# Mutating a nanobody against a bAvd-like domain

The target was a bAvd-like domain-containing protein from Desulfobacterales, and the sequence used may represent just one of its domains.

Target sequence: MAKYEHLPIYKKAFELNVYFETIVRGFSRYHKYSLGTELRTSARDAVQLIIRANNTRDKNPILLELREHLEKIKLTIRLCKEVKAFNNFNSFQVAFNLVSDISRQNEGWLKSLRLKKQ

The site was a largely helical surface formed by two stretches of the target chain and their adjoining loops. The binder was a 121-residue nanobody (VHH), numbered here sequentially along the chain.

Starting nanobody: QVQLQESGGGLVQAGGSLRLSCAASGRTSSIAIMGWFRQAPGKEREFVAAIFLSLGSENYADSVKGRFTISRDNAKNTVYLQMNSLKPEDTAVYYCAALGDESKDGVFDYWGQGTQVTVSS

Co-folded model of the target and the binder:
């Protein structure tokens, strides 16, 4: 098992990917290949940023990039709710909770890096 | 194709504890996520906790973090919700729910009948 696979933030981001693959299957064709593709692709990118941060000595720029990326994912989730791409409000609730938790963990990681520099 | 059965609800005083169980039967190998939602009278159903069966990640609504713990028994296809430090605001019907990998709408397709939890002050 790779070192990053033990990171709590990696586990949650990987499970976000699994979740989006599952719920996007239920999007209408109109949304599946637009907003759905955006969700799936951005979730992939989030995992890749986490892996890159783990493998890089200077993690701060990468985690700042991840912060911006997670905000984009939250926006896309809210848009999916507004245009009813999610077939159920409960699916939106779970999606938003997952991304918010990843964001909180990313902020914690950034804070720990700042404290170590001081 | 999946049936869910909750148990363990009841009446408890504030500060007390309850443990809910949700047993899954049928085609349980297709379940990707199991979790709990709750609904108080006159309110919308809300997310409580979920466990992802792939990596075992646990996810909690902010209102229950630190008080509730979700767990699973792999051998029995059963998920538990340990509810500690209960508050009157936790009073609701609690529903077990599951998301399957064959879900045609990408939603939690499987729901239990619900179990009442009442927390007296």
């Amino acid at each position: 098992m790779a070192k990053y696979e033990h990171l709590p933030i990696y586990k949650k981001a990987f499970e976000l990917n699994v979740y989006f693959e599952t719920i996007v299957r239920g999007f209408s064709r109109y949304h599946k290949y637009s907003l759905g593709t955006e969700l799936r692709t951005s979730a992939r990118d989030a995992v890749q940023l986490i892996i890159r941060a783990n493998n890089t000595r200077d993690k701060n720029p990468i985690l700042l990039e991840l912060r911006e990326h997670l905000e984009k994912i939250k926006l896309t989730i809210r848009l999916c709710k507004e245009v009813k791409a999610f077939n159920n409000f409960n699916s939106f609730q779970v999606a938003f909770n997952l991304v918010s938790d990843i964001s909180r963990q990313n902020e914690g990681w950034l804070k720990s890096l700042r404290l170590k520099k001081q | 194709q999946v049936q869910l059965q909750e148990s363990g609800g009841g009446l408890v005083q504030a500060g007390g504890s309850l443990r809910l169980s949700c047993a899954a039967s049928g085609r349980t190998s297709s379940i990707a996520i199991m979790g709990w939602f709750r609904q108080a009278p006159g309110k919308e159903r809300e997310f409580v906790a979920a466990i992802f069966l792939s990596l075992g990640s646990e996810n909690y609504a902010d209102s229950v973090k630190g008080r509730f713990t979700i767990s699973r028994d792999n051998a029995k296809n059963t998920v538990y919700l340990q509810m500690n430090s209960l508050k009157p605001e936790d009073t609701a019907v609690y529903y077990c729910a599951a998301l399957g990998d064959e879900s045609k709408d990408g939603v939690f397709d499987y729901w239990g009948q619900g179990t009442q939890v009442t927390v007296s002050s």

At the start, the nanobody's CDR2 lay against target Lys12, Glu15, Tyr19 and Leu98. CDR3 reached target Tyr19, Thr22, Arg25 and Asn87, while the framework covered target Asn90, Gln93, Val94 and Asn97. Each step mutated the running best and was compared with it. All structures and binding effects were computed, and none was tested by experiment.

## Step 1: Gly106Ala

The predicted interface of Gly106Ala was likely better than that of the starting design. In CDR3, Gly106 had only grazed target Thr22, Ile23, Gly26 and Ser91. Alanine packed against target Gly26 and Phe27, and its backbone hydrogen-bonded to Ser91 and to the backbone of Gly26.

Elsewhere, nanobody Arg45 gained hydrogen bonds to target Asn90, while CDR2 lost two to target Glu15. The added methyl group probably filled a small space and steadied the loop. Gly106Ala was carried forward.

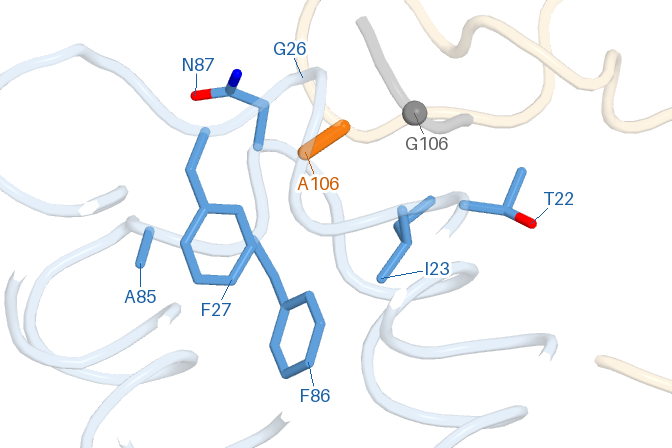
Gly106Ala near target Thr22, Ile23, Gly26 and Phe27, with the old side chain in gray, the new one in orange and target residues in blue. Dashes in these pictures mark polar contacts in a single prediction; the text follows the consensus of the predictions, so the two can differ.

## Step 2: Glu58Lys

For predicted binding, Glu58Lys was inconsequential. This CDR2 residue made a backbone hydrogen bond to target Lys12 both before and after the mutation. A backbone contact need not depend on side-chain charge, which may be why the reversal was tolerated. Glu58 was retained.

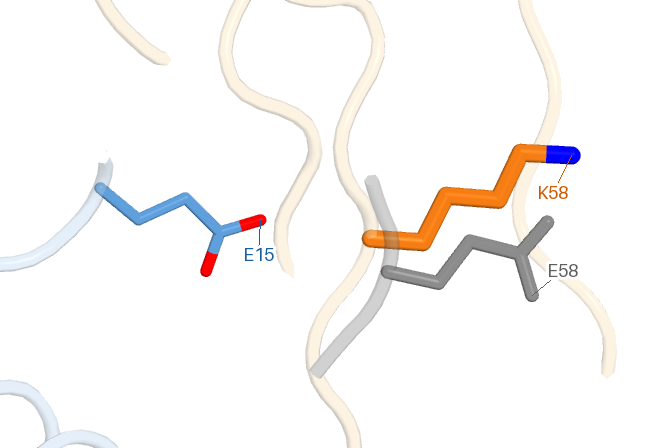
Glu58Lys beside target Glu15.

## Step 3: Leu99Tyr

With Leu99Tyr installed, the nanobody was predicted to be a far inferior binder. Leu99, in CDR3, had packed against target Tyr19, Thr22 and Ile23. The variant could not be placed reliably on the target, so its contacts were unknown. A large, rigid ring with a polar tip plausibly did not fit the space that leucine occupied.

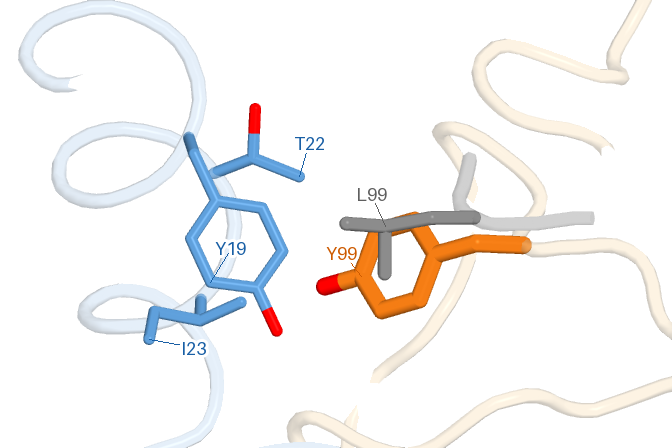
Leu99Tyr with target Tyr19, Thr22 and Ile23.

## Step 4: Phe52Leu

In the Phe52Leu variant, the modeled interaction was greatly weakened. The CDR2 phenylalanine had rested on target Glu15, Val18, Tyr19 and Leu98, bridging both stretches of the site. Leucine gave no dependable binding arrangement. Although still hydrophobic, it probably lacked the broad, flat surface needed to cover this patch.

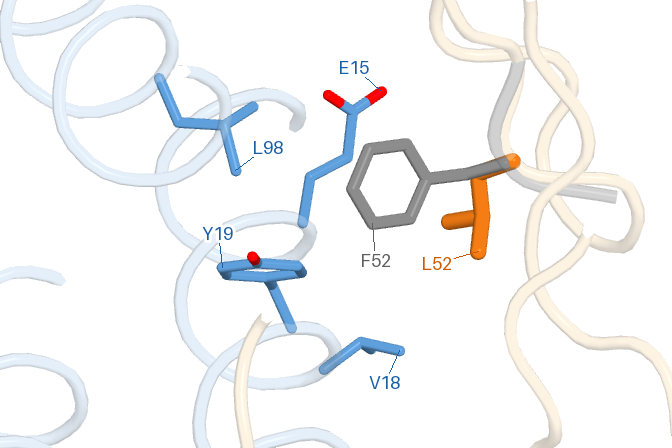
Phe52Leu laid onto the earlier design's pose, with target Glu15, Val18, Tyr19 and Leu98.

## Step 5: Asn59Gln

The modeled interface of Asn59Gln was likely equal to that of the running best. Asn59, in CDR2, had hydrogen-bonded to target Lys12 and Glu15 and packed against Leu98. The longer glutamine kept the Lys12 and Leu98 contacts, exchanged the Glu15 bond for bonds to Asn97, and also pressed against Asn97 and Asp101.

Nanobody Ser54 and Leu55 regained bonds to target Glu15, but Phe52 lost contact with target Val18. The extra contacts brought no net advantage, and the mutation was not kept.

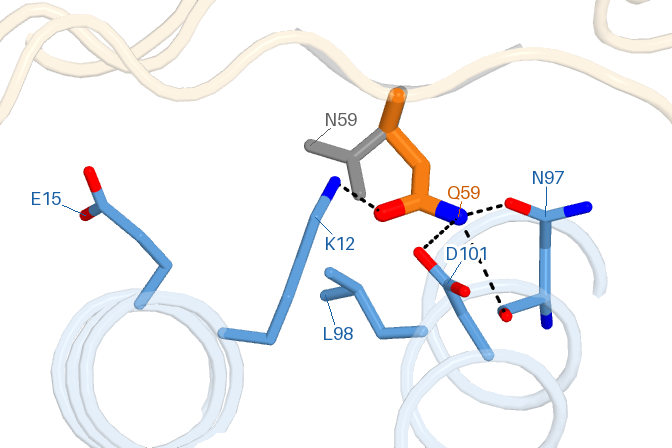
Asn59Gln among target Lys12, Glu15, Asn97, Leu98 and Asp101.

## Step 6: Ala106Thr

Ala106Thr was harmful to predicted binding. Alanine's contacts with target Gly26, Phe27 and Ser91 disappeared, and threonine found no stable replacement. The pose shifted, bringing nanobody Val107 against target Arg25 and Gly26, while nanobody Leu99 lost target Tyr19 and Ile23 and Phe52 lost target Leu98. The branched side chain was probably too bulky for the space that held a methyl group.

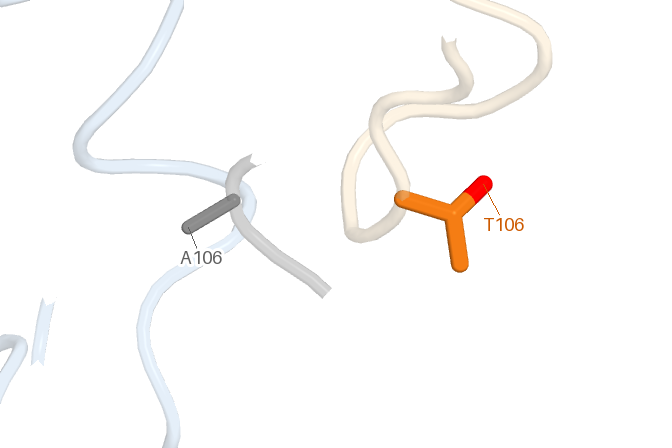
Ala106Thr, with the old binder laid onto the new pose and no target residue close enough to draw.

## Step 7: Asp105Glu

The nanobody carrying Asp105Glu was predicted to be an equivalent binder. Both acids at this CDR3 position hydrogen-bonded to target Asn87 through the backbone. Lengthening the side chain by one carbon kept the charge and added no contact, so Asp105 stayed.

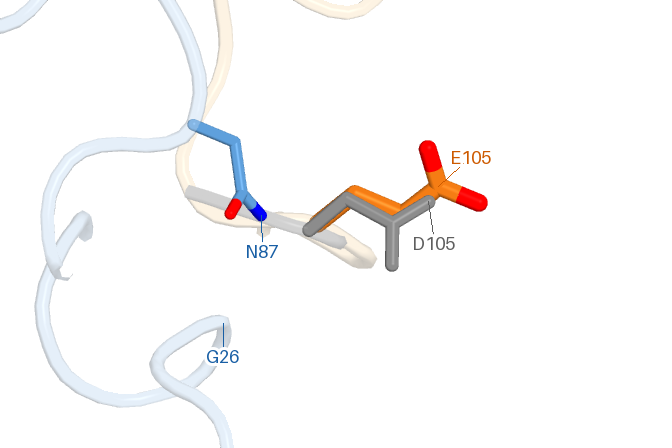
Asp105Glu with target Gly26 and Asn87.

## Step 8: Asp105Thr

In the Asp105Thr variant, the computed interaction was weakened. The backbone bond to target Asn87 survived, but neighboring Ala106 lost its backbone bond to target Gly26, and nanobody Asn59 lost its bond to target Glu15. Threonine branches next to the backbone and may have favored a less suitable loop shape.

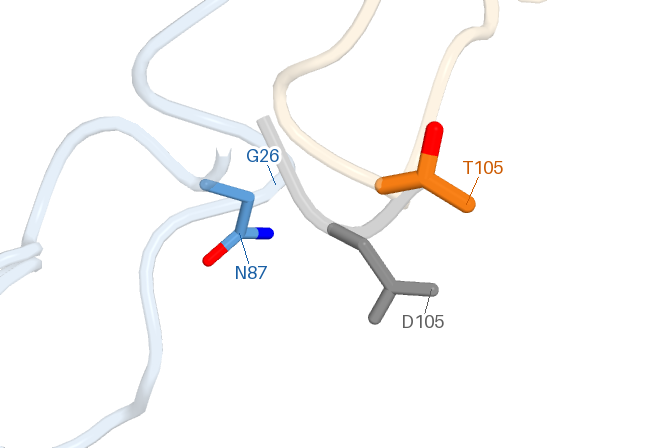
Asp105Thr with target Gly26 and Asn87.

## Step 9: Gly56Asp

The predicted interface of Gly56Asp was likely better than that of the running best. Neither glycine nor aspartate at this CDR2 position touched the target consistently, so direct contacts did not explain the gain. Reduced loop flexibility or a longer-range charge effect was possible. Gly56Asp joined Gly106Ala in the running best.

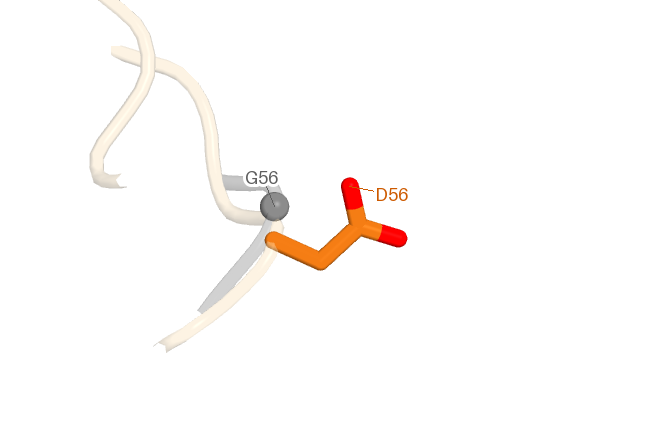
Gly56Asp, with no target residue close enough to draw.

## Step 10: Ala106Glu

For predicted binding, Ala106Glu was severely harmful. Glutamate gave up alanine's contacts with target Gly26, Phe27 and Ser91 and only brushed Arg25. Nanobody Asp101 gained a salt bridge to target Arg25, but Arg45 lost its bonds to target Asn90, and Leu99 came away from target Ile23. As with threonine, a larger, more polar side chain appeared to unseat this part of CDR3.

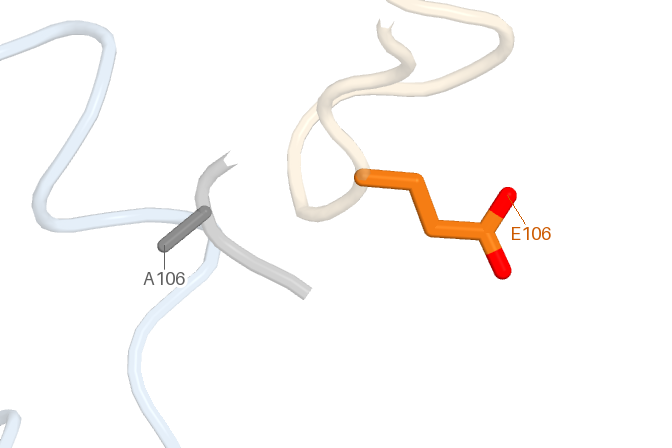
Ala106Glu, with the old binder laid onto the new pose and no target residue close enough to draw.

## Step 11: Asn59Arg

With Asn59Arg in place, the nanobody was expected to bind far more weakly. In the running best, Asn59 now only packed against target Leu98. With arginine, modeling did not settle on a credible complex. Target Glu15 and Asp101 offered acidic partners nearby, but arginine's bulk, or repulsion from target Lys12, may have outweighed any attraction.

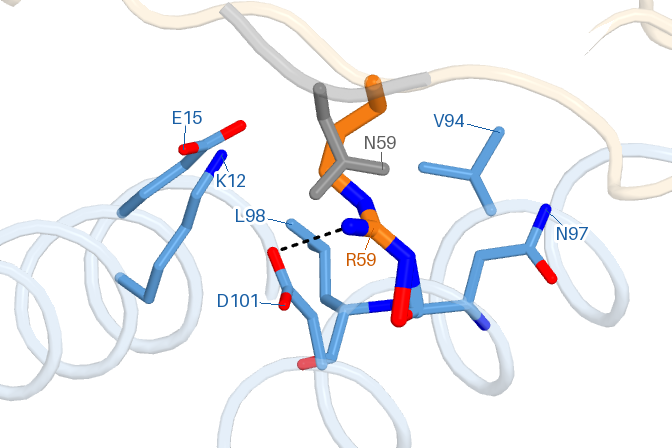
Asn59Arg among target Lys12, Glu15, Val94, Asn97, Leu98 and Asp101.

## Step 12: Asp105Tyr

In the Asp105Tyr variant, the modeled interaction was preserved. In the current running best, the backbone of Asp105 bonded to both target Gly26 and Asn87. Tyrosine kept only the Asn87 bond, and its ring added no packing. Neither the negative charge nor this residue's bond to Gly26 therefore seemed essential. The running best was unchanged.

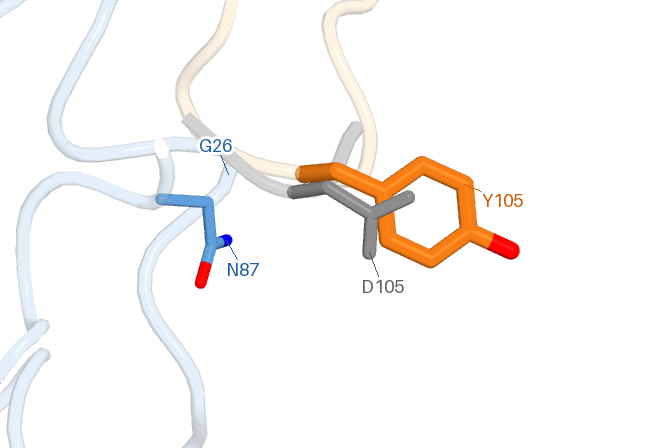
Asp105Tyr with target Gly26 and Asn87.

## Step 13: Leu99Lys

The predicted interface of Leu99Lys was likely far worse than that of the running best. Where leucine had nestled against target Tyr19, Thr22 and Ile23, lysine left the nanobody without a well-defined placement. Burying a charge on this mostly nonpolar patch would be costly, and a slender chain would not reproduce leucine's shape.

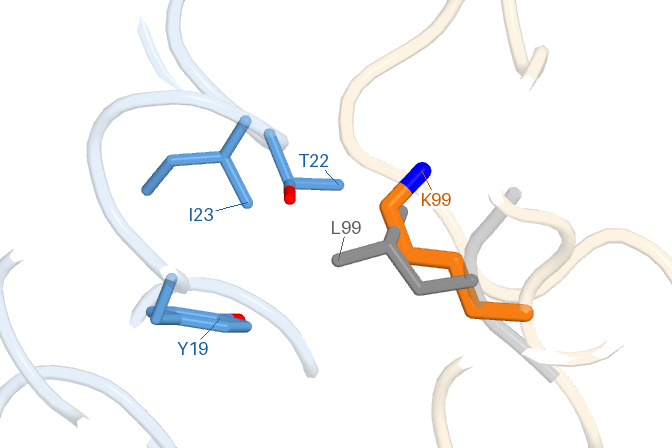
Leu99Lys with target Tyr19, Thr22 and Ile23.

## Step 14: Asp105Gly

Asp105Gly was strongly detrimental to computed binding. Glycine kept the backbone bond to target Asn87 and lost the one to Gly26. In the framework, Trp111 gained packing against target Asn90, but Arg45 lost a bond to that residue and Phe37 lost contact with target Val94.

Tyrosine had lost the same Gly26 bond at no apparent cost, so that loss alone was an unlikely cause. Together with the threonine result, this suggested that position 105 mattered through loop conformation, with glycine allowing too much freedom.

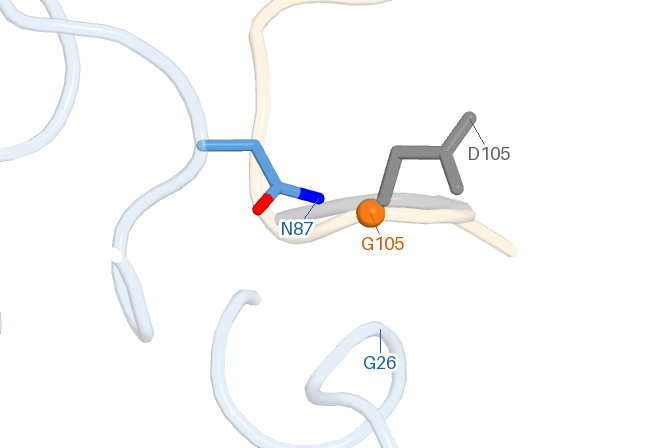
Asp105Gly with target Gly26 and Asn87.

## Step 15: Leu99Ile

With Leu99Ile installed, the nanobody was predicted to be a much poorer binder. Isoleucine only skimmed target Tyr19, Thr22 and Ile23, where leucine had packed closely. Nanobody Ala106 moved against target Ile23, while the framework lost Phe37's contact with target Val94 and Arg45's bonds to target Asn90. Since the two residues are isomers, the position of the branch seemed to matter beyond size or hydrophobicity.

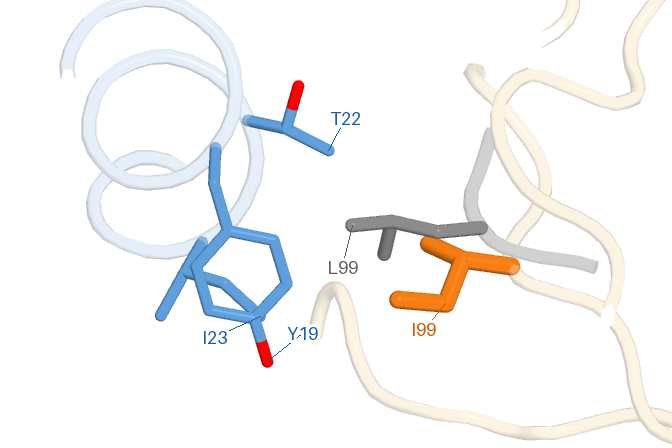
Leu99Ile with target Tyr19, Thr22 and Ile23.

## Step 16: Asn59Ser

In the Asn59Ser variant, the modeled interaction was strengthened. Asparagine's packing against target Leu98 gave way to only faint contact with Lys12, Glu15, Asn97 and Leu98, so no new bond accounted for the gain. A small, neutral side chain may have let CDR2 settle more easily. That would fit the arginine result, although glutamine's earlier tolerance showed that size was not the whole explanation. Asn59Ser was carried forward.

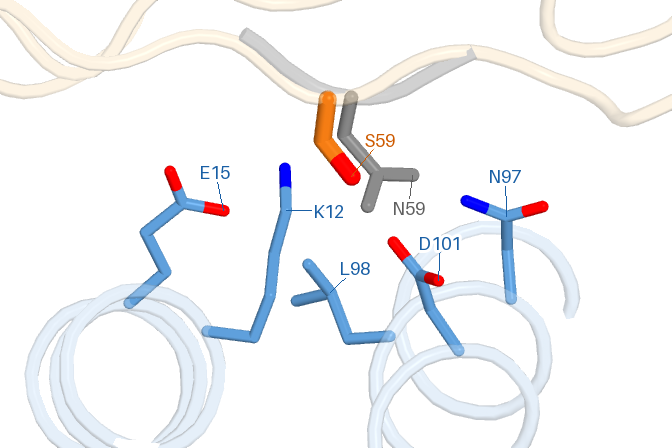
Asn59Ser among target Lys12, Glu15, Asn97, Leu98 and Asp101.

## Step 17: Glu58Thr

The computed interface of Glu58Thr was likely much worse than that of the running best. The backbone bond to target Lys12 persisted, but the surrounding CDR2 contacts changed. Nanobody Phe52 and Leu55 both lost target Val18, and Ser57 lost its bond to target Glu15, although Ser54 and Leu55 gained bonds to that glutamate.

Lysine had been tolerated here in an earlier background, so losing the negative charge was an unlikely cause. Threonine's short, branched shape may instead have repositioned the loop.

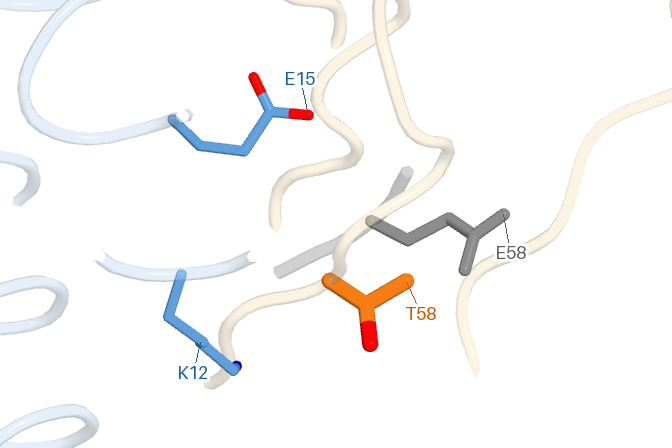
Glu58Thr with target Lys12 and Glu15.

## Step 18: Lys104Arg

For predicted binding, Lys104Arg made no appreciable difference. Both side chains at this CDR3 position were positively charged, and both made only glancing contact with target Gly26. Arginine found no new partner, and Lys104 was retained.

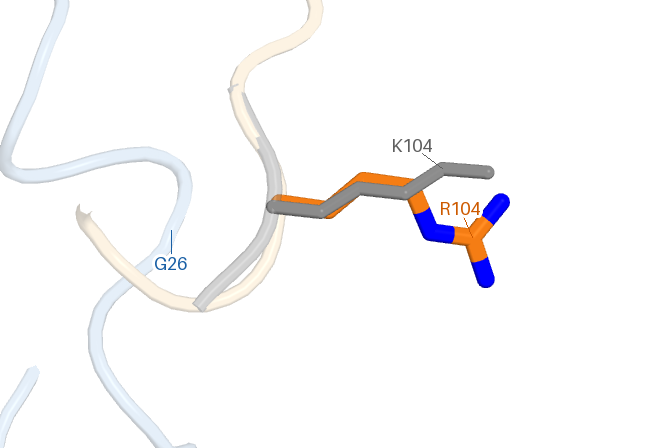
Lys104Arg near target Gly26.

## The resulting design

The overall best was Gly56Asp+Asn59Ser+Gly106Ala. It was predicted to bind far better than the starting nanobody, and its interface was modeled with confidence.

Final nanobody: QVQLQESGGGLVQAGGSLRLSCAASGRTSSIAIMGWFRQAPGKEREFVAAIFLSLDSESYADSVKGRFTISRDNAKNTVYLQMNSLKPEDTAVYYCAALGDESKDAVFDYWGQGTQVTVSS

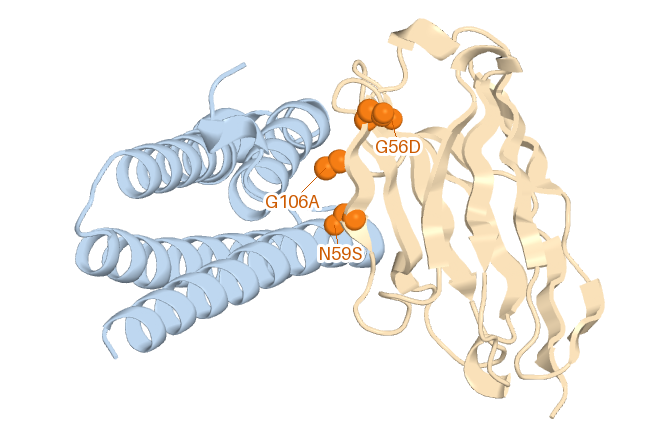
The final complex, with the target in pale blue, the nanobody in pale orange and the side chains that differ from the start as orange spheres.

## What this target wants from a binder

The predictions favored closely matched hydrophobic shapes at three nanobody positions. These were an aromatic Phe52 over target Glu15, Val18, Tyr19 and Leu98, Leu99 against target Tyr19, Thr22 and Ile23, and a small Ala106 against target Gly26 and Phe27.

Framework residues supported the modeled interface but were never mutated. Phe37, Arg45 and Phe47 together covered target Asn90, Gln93, Val94 and Asn97, while Asp62 and Lys65 formed salt bridges with target Arg104 and Asp101, respectively.

In CDR2, the predictions favored aspartate at 56 and a small serine at 59, although neither made firm contact. Positions 58 and 105 bonded through the backbone and tolerated changes of charge, with glutamate or lysine accepted at 58 and aspartate, glutamate or tyrosine at 105. Either lysine or arginine served at 104.

The models argued against leucine at 52, arginine at 59, threonine at 58 or 105, glycine at 105, and all the tested replacements for Leu99 and Ala106. Overall, they favored snug packing and side chains that appeared to preserve loop shape over added bulk or extra polar contacts.